# Mutating a nanobody against a DUF177 domain-containing protein

The nanobody covers a mostly loop-and-strand surface of a DUF177 domain-containing protein from Lentisphaerota, where hydrophobic side chains lie among charged ones. All structures here are computed, and effects on binding are estimated from those models rather than measured.

Target: MIKIFTSRITYDGIIVEGEEPSEIFELDNERGLIAASPLKYKLKITPINGGYLATGSAEAIFELICDKCLAHFKERVKNSDICHLYENYHASELDLTEDIREDILILLPHRFMCSESCKGICFKCGTNLNIKQCSCHDTEKPDSVWNELNNLKI

Starting nanobody: QVQLQESGGGLVQAGGSLRLSCAASGSIGSFFYVGWYRQAPGKQRELVAHSIGERNIKYADSVKGRFTISRDNAKNTVYLQMNSLKPEDTAVYYCNAAEYYSDGFLRTYWGQGTQVTVSS

A model of the two together, with the target as the first chain:
Amino acid sequence: MIKIFTSRITYDGIIVEGEEPSEIFELDNERGLIAASPLKYKLKITPINGGYLATGSAEAIFELICDKCLAHFKERVKNSDICHLYENYHASELDLTEDIREDILILLPHRFMCSESCKGICFKCGTNLNIKQCSCHDTEKPDSVWNELNNLKI
Amino acid sequence: QVQLQESGGGLVQAGGSLRLSCAASGSIGSFFYVGWYRQAPGKQRELVAHSIGERNIKYADSVKGRFTISRDNAKNTVYLQMNSLKPEDTAVYYCNAAEYYSDGFLRTYWGQGTQVTVSS
Repeated sequence: MIKIFTSRITYDGIIVEGEEPSEIFELDNERGLIAASPLKYKLKITPINGGYLATGSAEAIFELICDKCLAHFKERVKNSDICHLYENYHASELDLTEDIREDILILLPHRFMCSESCKGICFKCGTNLNIKQCSCHDTEKPDSVWNELNNLKI
Repeated sequence: QVQLQESGGGLVQAGGSLRLSCAASGSIGSFFYVGWYRQAPGKQRELVAHSIGERNIKYADSVKGRFTISRDNAKNTVYLQMNSLKPEDTAVYYCNAAEYYSDGFLRTYWGQGTQVTVSS
């Protein structure tokens, strides 16, 4: 939980830094998210007329399944442009948890790729083509793989 | 829309066996990747087993020799046979599958999970 007692927020503001366990992300099975590091954050909270302004950065590392080759890979996600306005705020405690979680999750891409140059997976044998090549016959995909196969003694 | 539904979980004593099933609403036989993951309380999700095509099968070291992944294309179902169960195998088990989508990309699907509890 990222919570700050409002009594700690001075006229000049306060800087809060910390880490939250990865449970904060409430991982979604449908997105191929396997694991997450703790959420690291550094926030400045300043009083404004009738409320608070939270600015700063947060980051986490996610373990993902590549949508081309199915390899597990890690990706650092960082939001350096966090900005949340809390108007007419009178509670004794400011809870930033949901907003900071969403600031990280919104940056996850639509497609997870281990690299921009990922070669993918062989549809016949499942070999990760980034690691080694295979000699499988792909009758439904006539391309450069067939030219290389013709040069091999098999 | 492909939907995956796990079943076959439950409570079993250590040394026992369970067989998990993952039924697909579409044709699971068109998927060349099928897999099982698990997540214990307070732990992150981990790969248990996967099968890519017929010959590319991988198991986590902690389950090798005890668990077997298999597929029945006629029933559109993926299985995980779990033998010699240990309390450490207690987790929610998720199946997943992947099919070709476009331009070498895959579309992956996940089930909702089934609880396995192994008592000592």

Numbering is sequential along each chain. Every mutation is in the nanobody, and each step is compared with the parent sequence, the best design so far.

## Alanine 98 to glutamate

Ala98 in CDR3 grazes the target's Leu70. What happens with glutamate here?

The mutation is predicted to be strongly deleterious, and no reliable pose emerges. A larger, charged group probably fits poorly beside this hydrophobic residue.

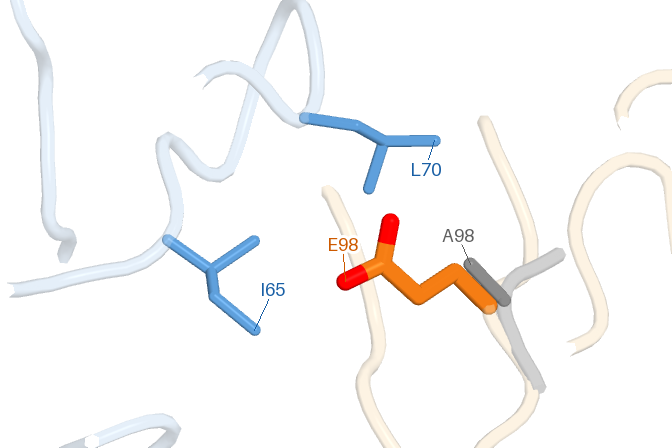
Alanine 98 to glutamate, overlaid on the parent pose near Ile65 and Leu70, with the old side chain gray, the new orange and target residues blue. The close-ups each come from a single predicted structure, whose polar contacts are dashed; some don't hold up in repeat predictions, and the text doesn't count them.

## Tyrosine 101 to arginine, phenylalanine 105 to histidine

In CDR3, Tyr101 brushes the target's Arg111, while Phe105 rests against its Asp67, Lys68, Arg111 and Met113. How does this pair fare?

The predicted effect is neutral. Arg101 finds no steady partner, and His105 keeps only Arg111, adding a hydrogen bond to it. That bond and a new salt bridge from the nanobody's Asp103 to Arg111 may offset the lost packing.

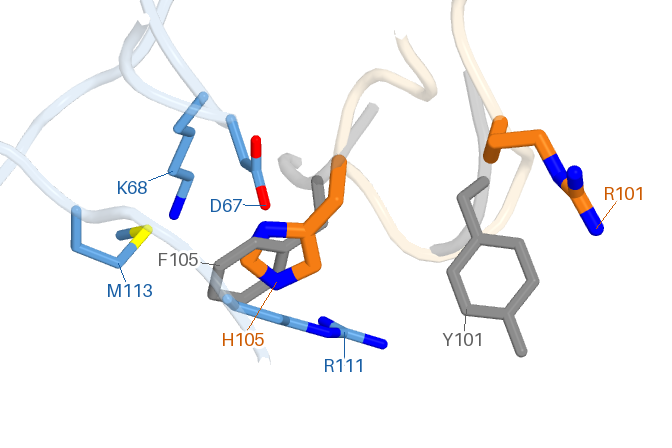
Tyrosine 101 to arginine and phenylalanine 105 to histidine, with target Asp67, Lys68, Arg111 and Met113.

## Phenylalanine 32 to tryptophan

Phe32 in CDR1 lies against the target's Ile121 and Phe123. What does a bigger ring do?

It is predicted to be neutral. The pose shifts, and Trp32 keeps Phe123 but loses Ile121. New polar contacts elsewhere may compensate.

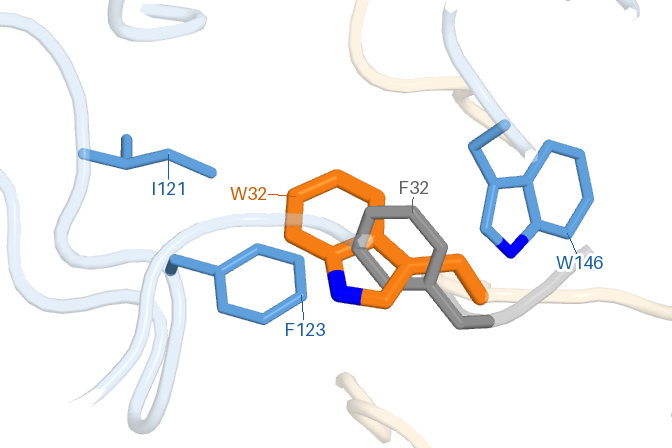
Phenylalanine 32 to tryptophan near Ile121, Phe123 and Trp146, with the parent overlaid on the new pose.

## Threonine 108 to glutamate

Thr108 in CDR3 lightly touches the target's Asp67 and Leu70. How does an acid fare here?

The prediction is strongly deleterious, with no dependable pose. Repulsion from Asp67 is a plausible cause.

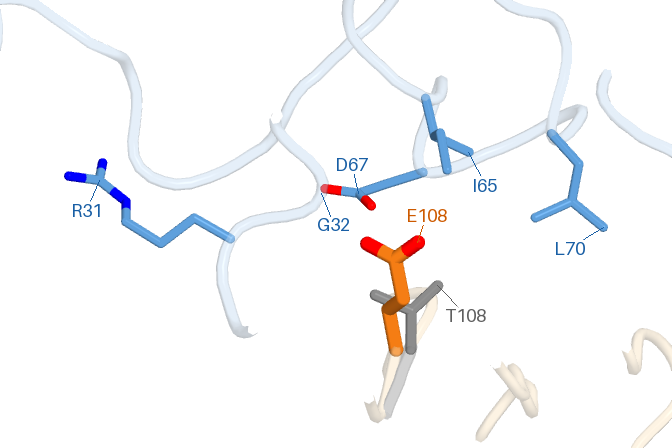
Threonine 108 to glutamate, overlaid on the parent pose near Arg31, Gly32, Ile65, Asp67 and Leu70.

## Asparagine 56 to histidine, phenylalanine 105 to glutamine

Asn56 in CDR2 hydrogen-bonds to the backbone of the target's Gly126, and Phe105 covers the patch around its Arg111. What follows from replacing both?

Together they are predicted to be strongly deleterious, leaving the pose uncertain. Two separate contacts are disturbed, so either mutation could be responsible.

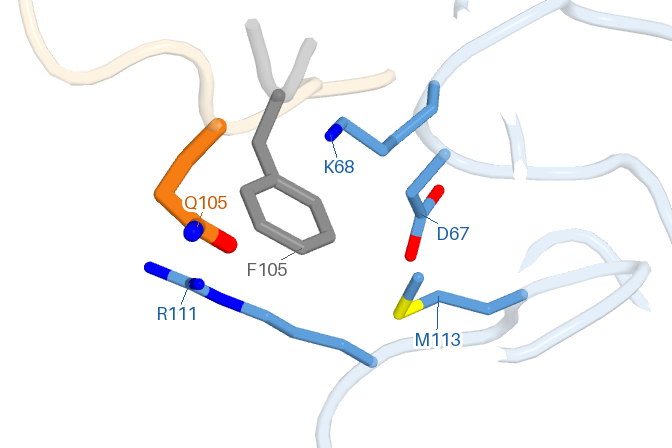
Phenylalanine 105 to glutamine, overlaid on the parent pose near Asp67, Lys68, Arg111 and Met113.

## Phenylalanine 105 to threonine

Phe105 spans the target's Asp67, Lys68, Arg111 and Met113. What if it alone becomes threonine?

This is predicted to be deleterious, and the nanobody cannot be placed confidently. A short, branched side chain probably cannot cover the long target side chains as a flat ring does.

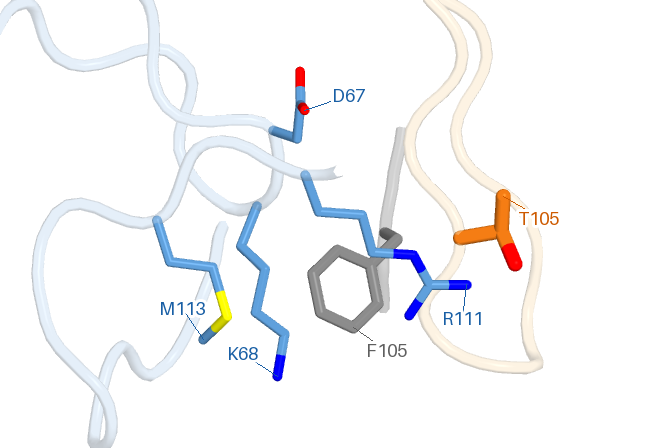
Phenylalanine 105 to threonine, overlaid on the parent pose near Asp67, Lys68, Arg111 and Met113.

## Glycine 104 to proline, phenylalanine 105 to glycine

Gly104 skims the target's Asp67, Lys68 and Phe123, next to the Phe105 contact. How does CDR3 respond to both mutations?

A strongly deleterious effect is predicted, without a trustworthy pose. Glycine removes the ring and proline restricts the backbone, and either or both may matter.

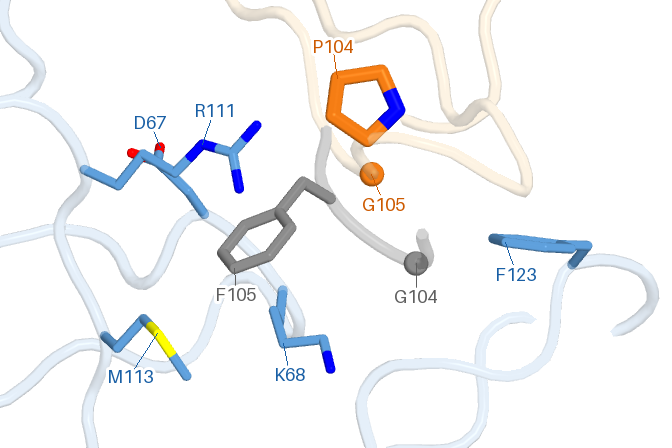
Glycine 104 to proline and phenylalanine 105 to glycine, overlaid on the parent pose near Asp67, Lys68, Arg111, Met113 and Phe123.

## Isoleucine 52 to lysine, arginine 55 to serine

In CDR2, Ile52 contacts the target's Ile121 and Gly126, while Arg55 has no steady partner. What does this pair do?

It is predicted to be beneficial and becomes the parent sequence. Lys52 still touches Ile121 and hydrogen-bonds to the Gly126 backbone, while Ser55 stays free. Framework Leu47 and Trp110 gain contacts with the target's His72 and Ile34, respectively. The nanobody may sit better overall, but neither mutation can be credited alone.

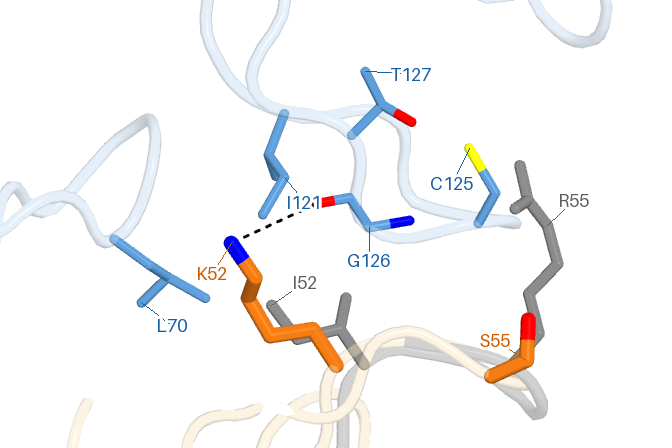
Isoleucine 52 to lysine and arginine 55 to serine, with target Leu70, Ile121, Cys125, Gly126 and Thr127.

## Tyrosine 100 to lysine

Tyr100 in CDR3 leans on the target's Phe123. What happens when lysine replaces the ring?

The change is predicted to be neutral. Lys100 also meets Phe123, probably through its hydrocarbon stretch.

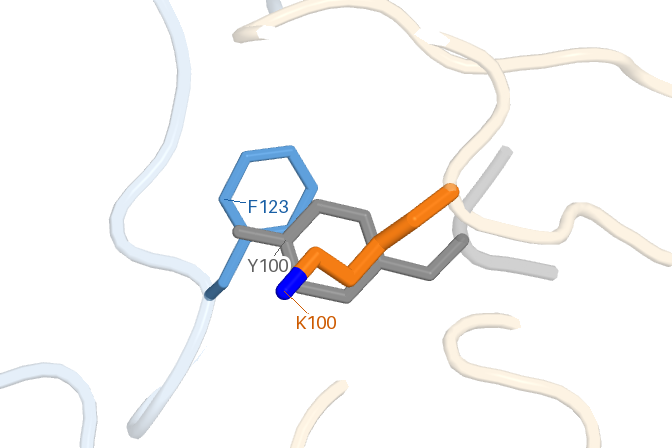
Tyrosine 100 to lysine beside target Phe123.

## Leucine 106 to phenylalanine

Leu106 in CDR3 touches the target's Leu70 and Phe123 and shares a backbone hydrogen bond with its Asp67. How does an aromatic side chain compare?

The mutation is predicted to be beneficial and joins the parent sequence. Phe106 keeps those contacts and also packs against Asp67, Lys68 and Ile121, suggesting that it fills this largely hydrophobic site more fully. Elsewhere, Asp103 gains a salt bridge to the target's Arg111, while Phe105 loses touch with Lys68.

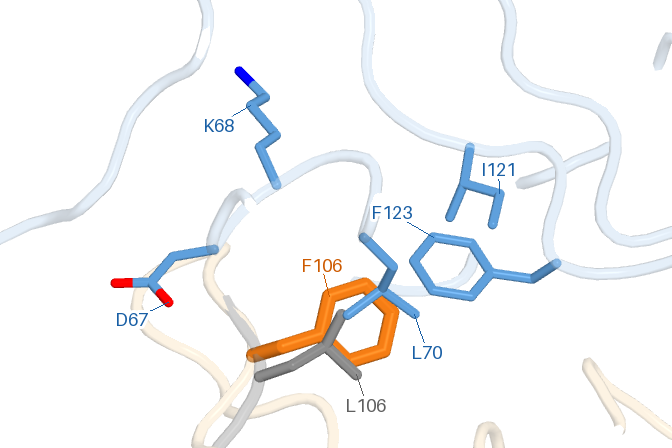
Leucine 106 to phenylalanine among Asp67, Lys68, Leu70, Ile121 and Phe123.

## Phenylalanine 105 to tyrosine

Phe105 now contacts the target's Asp67, Arg111 and Met113. What does a hydroxyl change?

The prediction is neutral. Tyr105 keeps these partners and reaches Lys68, so the ring they share seems to do the work.

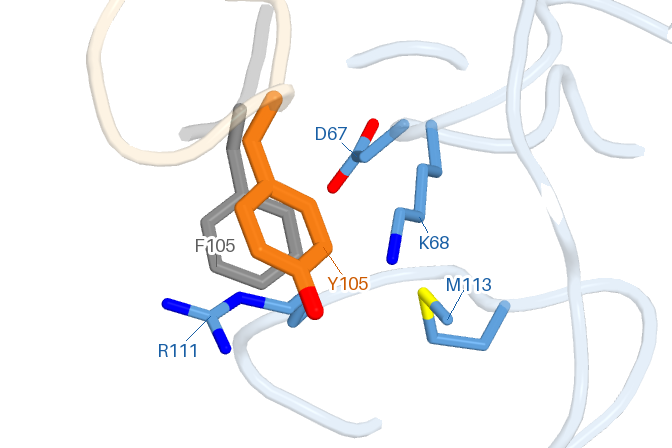
Phenylalanine 105 to tyrosine near Asp67, Lys68, Arg111 and Met113.

## Lysine 52 to isoleucine, phenylalanine 105 to tyrosine

Lys52 now touches just the target's Ile121, and Phe105 its Asp67, Arg111 and Met113. What if isoleucine returns alongside the tyrosine?

The combination is predicted to be neutral. Ile52 contacts Ile121 and Gly126, and Tyr105 keeps the same partners. Since tyrosine alone is also neutral, lysine appears dispensable in this background.

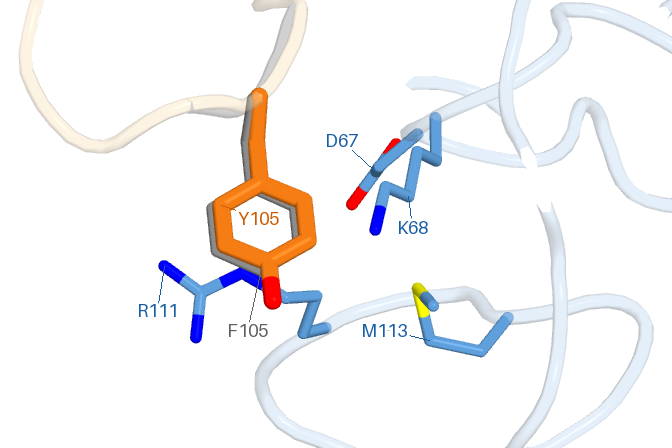
Phenylalanine 105 to tyrosine, with target Asp67, Lys68, Arg111 and Met113.

## Isoleucine 28 to valine, tyrosine 100 to arginine

Ile28 in CDR1 has no lasting target contact, while Tyr100 now reaches the target's Phe123, Lys141, Pro142 and Val145. How do these substitutions fare?

Their predicted effect is neutral. Val28 stays free, and Arg100 keeps only Phe123 but forms a salt bridge with the target's Glu140, perhaps an even trade.

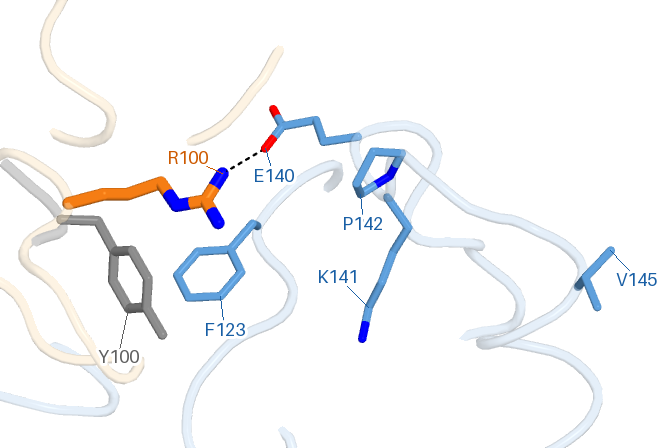
Tyrosine 100 to arginine near Phe123, Glu140, Lys141, Pro142 and Val145.

## Serine 27 to glycine, alanine 98 to isoleucine

Ser27 in CDR1 has no steady partner, and Ala98 just reaches the target's Leu70. What follows from this pair?

It is predicted to be strongly deleterious. Gly27 stays free and Ile98 packs against the target's Ile65 and Leu70, but Phe106 loses its packing on Asp67, and Tyr100 loses Lys141. Extra bulk at position 98 may displace CDR3, consistent with the glutamate result, though Gly27 could contribute.

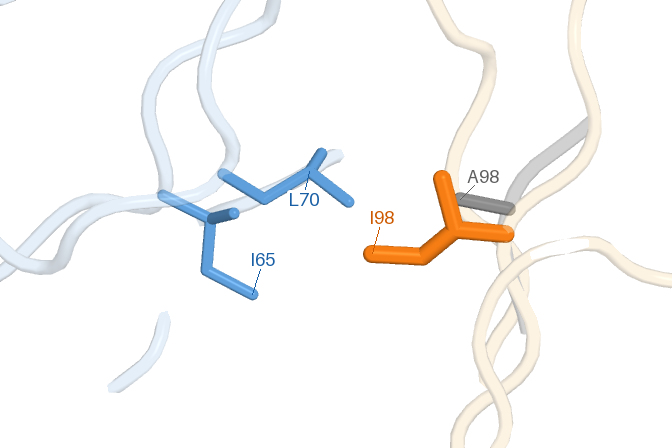
Alanine 98 to isoleucine beside Ile65 and Leu70.

## Tyrosine 100 to tryptophan, phenylalanine 105 to tyrosine

Tyr100 links the target's Phe123 with the helix around Pro142, and Phe105 covers its Arg111 patch. What happens when both rings grow?

A neutral result is predicted. Trp100 keeps Phe123 and Pro142 but loses Lys141 and Val145, while Tyr105 preserves the old contacts. The added size apparently buys nothing.

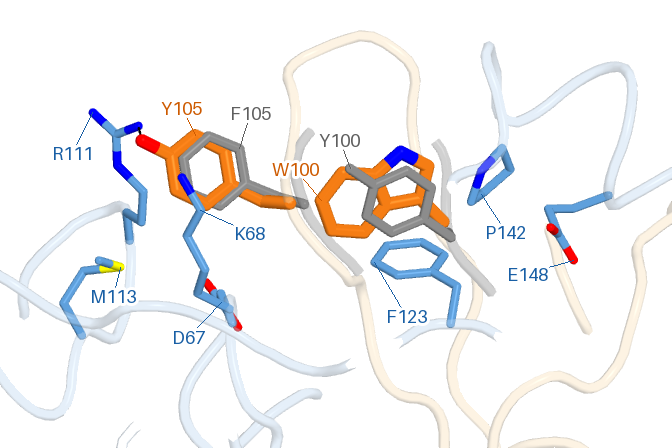
Tyrosine 100 to tryptophan and phenylalanine 105 to tyrosine, with target Asp67, Lys68, Arg111, Met113, Phe123, Pro142 and Glu148.

## Asparagine 96 to aspartate

Asn96, at the base of CDR3, grazes the target's Ile65. What does a charge of similar size do?

It is predicted to be deleterious. Asp96 still only grazes Ile65, but framework Gln44 loses its packing on the target's Ala35, and the Asp103 salt bridge disappears. A charge beside a hydrophobic residue may unsettle the interface.

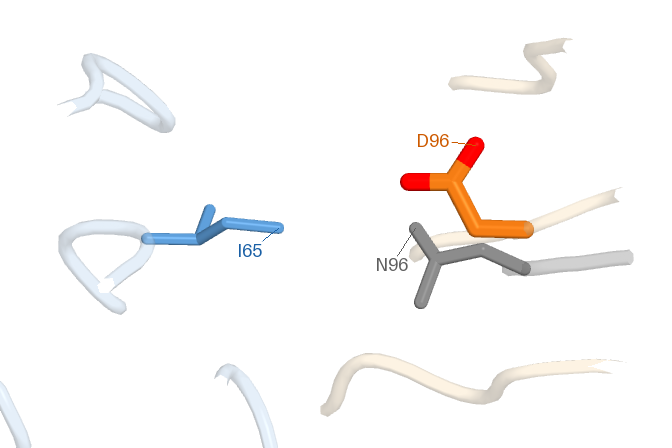
Asparagine 96 to aspartate beside Ile65.

## Glutamate 99 to aspartate, phenylalanine 106 to tyrosine

Glu99 in CDR3 lacks a steady partner, while Phe106 sits among the target's Asp67, Lys68, Leu70, Ile121 and Phe123. How does this pair compare?

The mutations are predicted to be neutral. Asp99 stays free, and Tyr106 keeps the backbone bond to Asp67 but packs against only Leu70 and Ile121. The contacts do not explain why these losses cost so little.

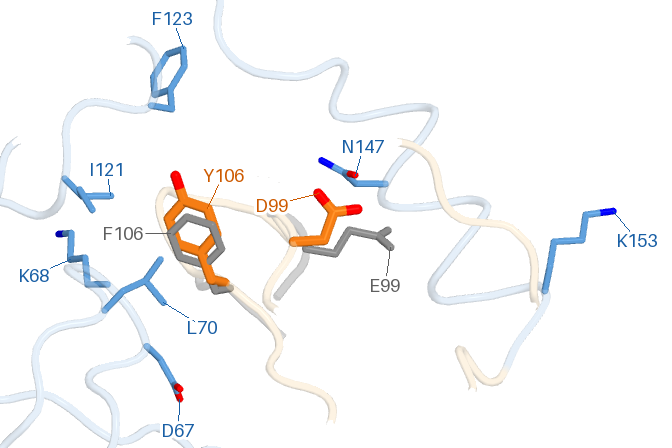
Glutamate 99 to aspartate and phenylalanine 106 to tyrosine, with target Asp67, Lys68, Leu70, Ile121, Phe123, Asn147 and Lys153.

## What the predictions favor

The best design carries isoleucine 52 to lysine, arginine 55 to serine and leucine 106 to phenylalanine. Together they are predicted to be strongly beneficial relative to the start, with a moderately confident interface.

Final nanobody: QVQLQESGGGLVQAGGSLRLSCAASGSIGSFFYVGWYRQAPGKQRELVAHSKGESNIKYADSVKGRFTISRDNAKNTVYLQMNSLKPEDTAVYYCNAAEYYSDGFFRTYWGQGTQVTVSS

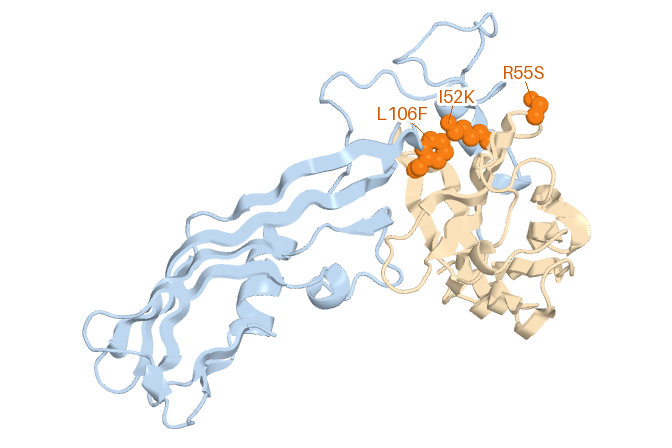
The final complex, with the target pale blue, the nanobody pale orange and the mutated side chains as orange spheres.

The predictions favor aromatic cover of the target's Leu70, Ile121 and Phe123, supplied by the nanobody's Phe32, Tyr33 and Phe106. Position 105 prefers a flat ring against the target's Arg111. Position 100 accepts aromatic or long basic side chains that reach Phe123, and position 52 takes lysine or isoleucine against Ile121.

The nanobody's Asn56 bonds to the target backbone at Gly126, and its framework Tyr37, Gln44, Arg45 and Trp110 hold the surface around Ile34, although no step isolates their contributions. The models argue against acids at positions 96, 98 and 108, against removing the ring at 105, and probably against added bulk at 98.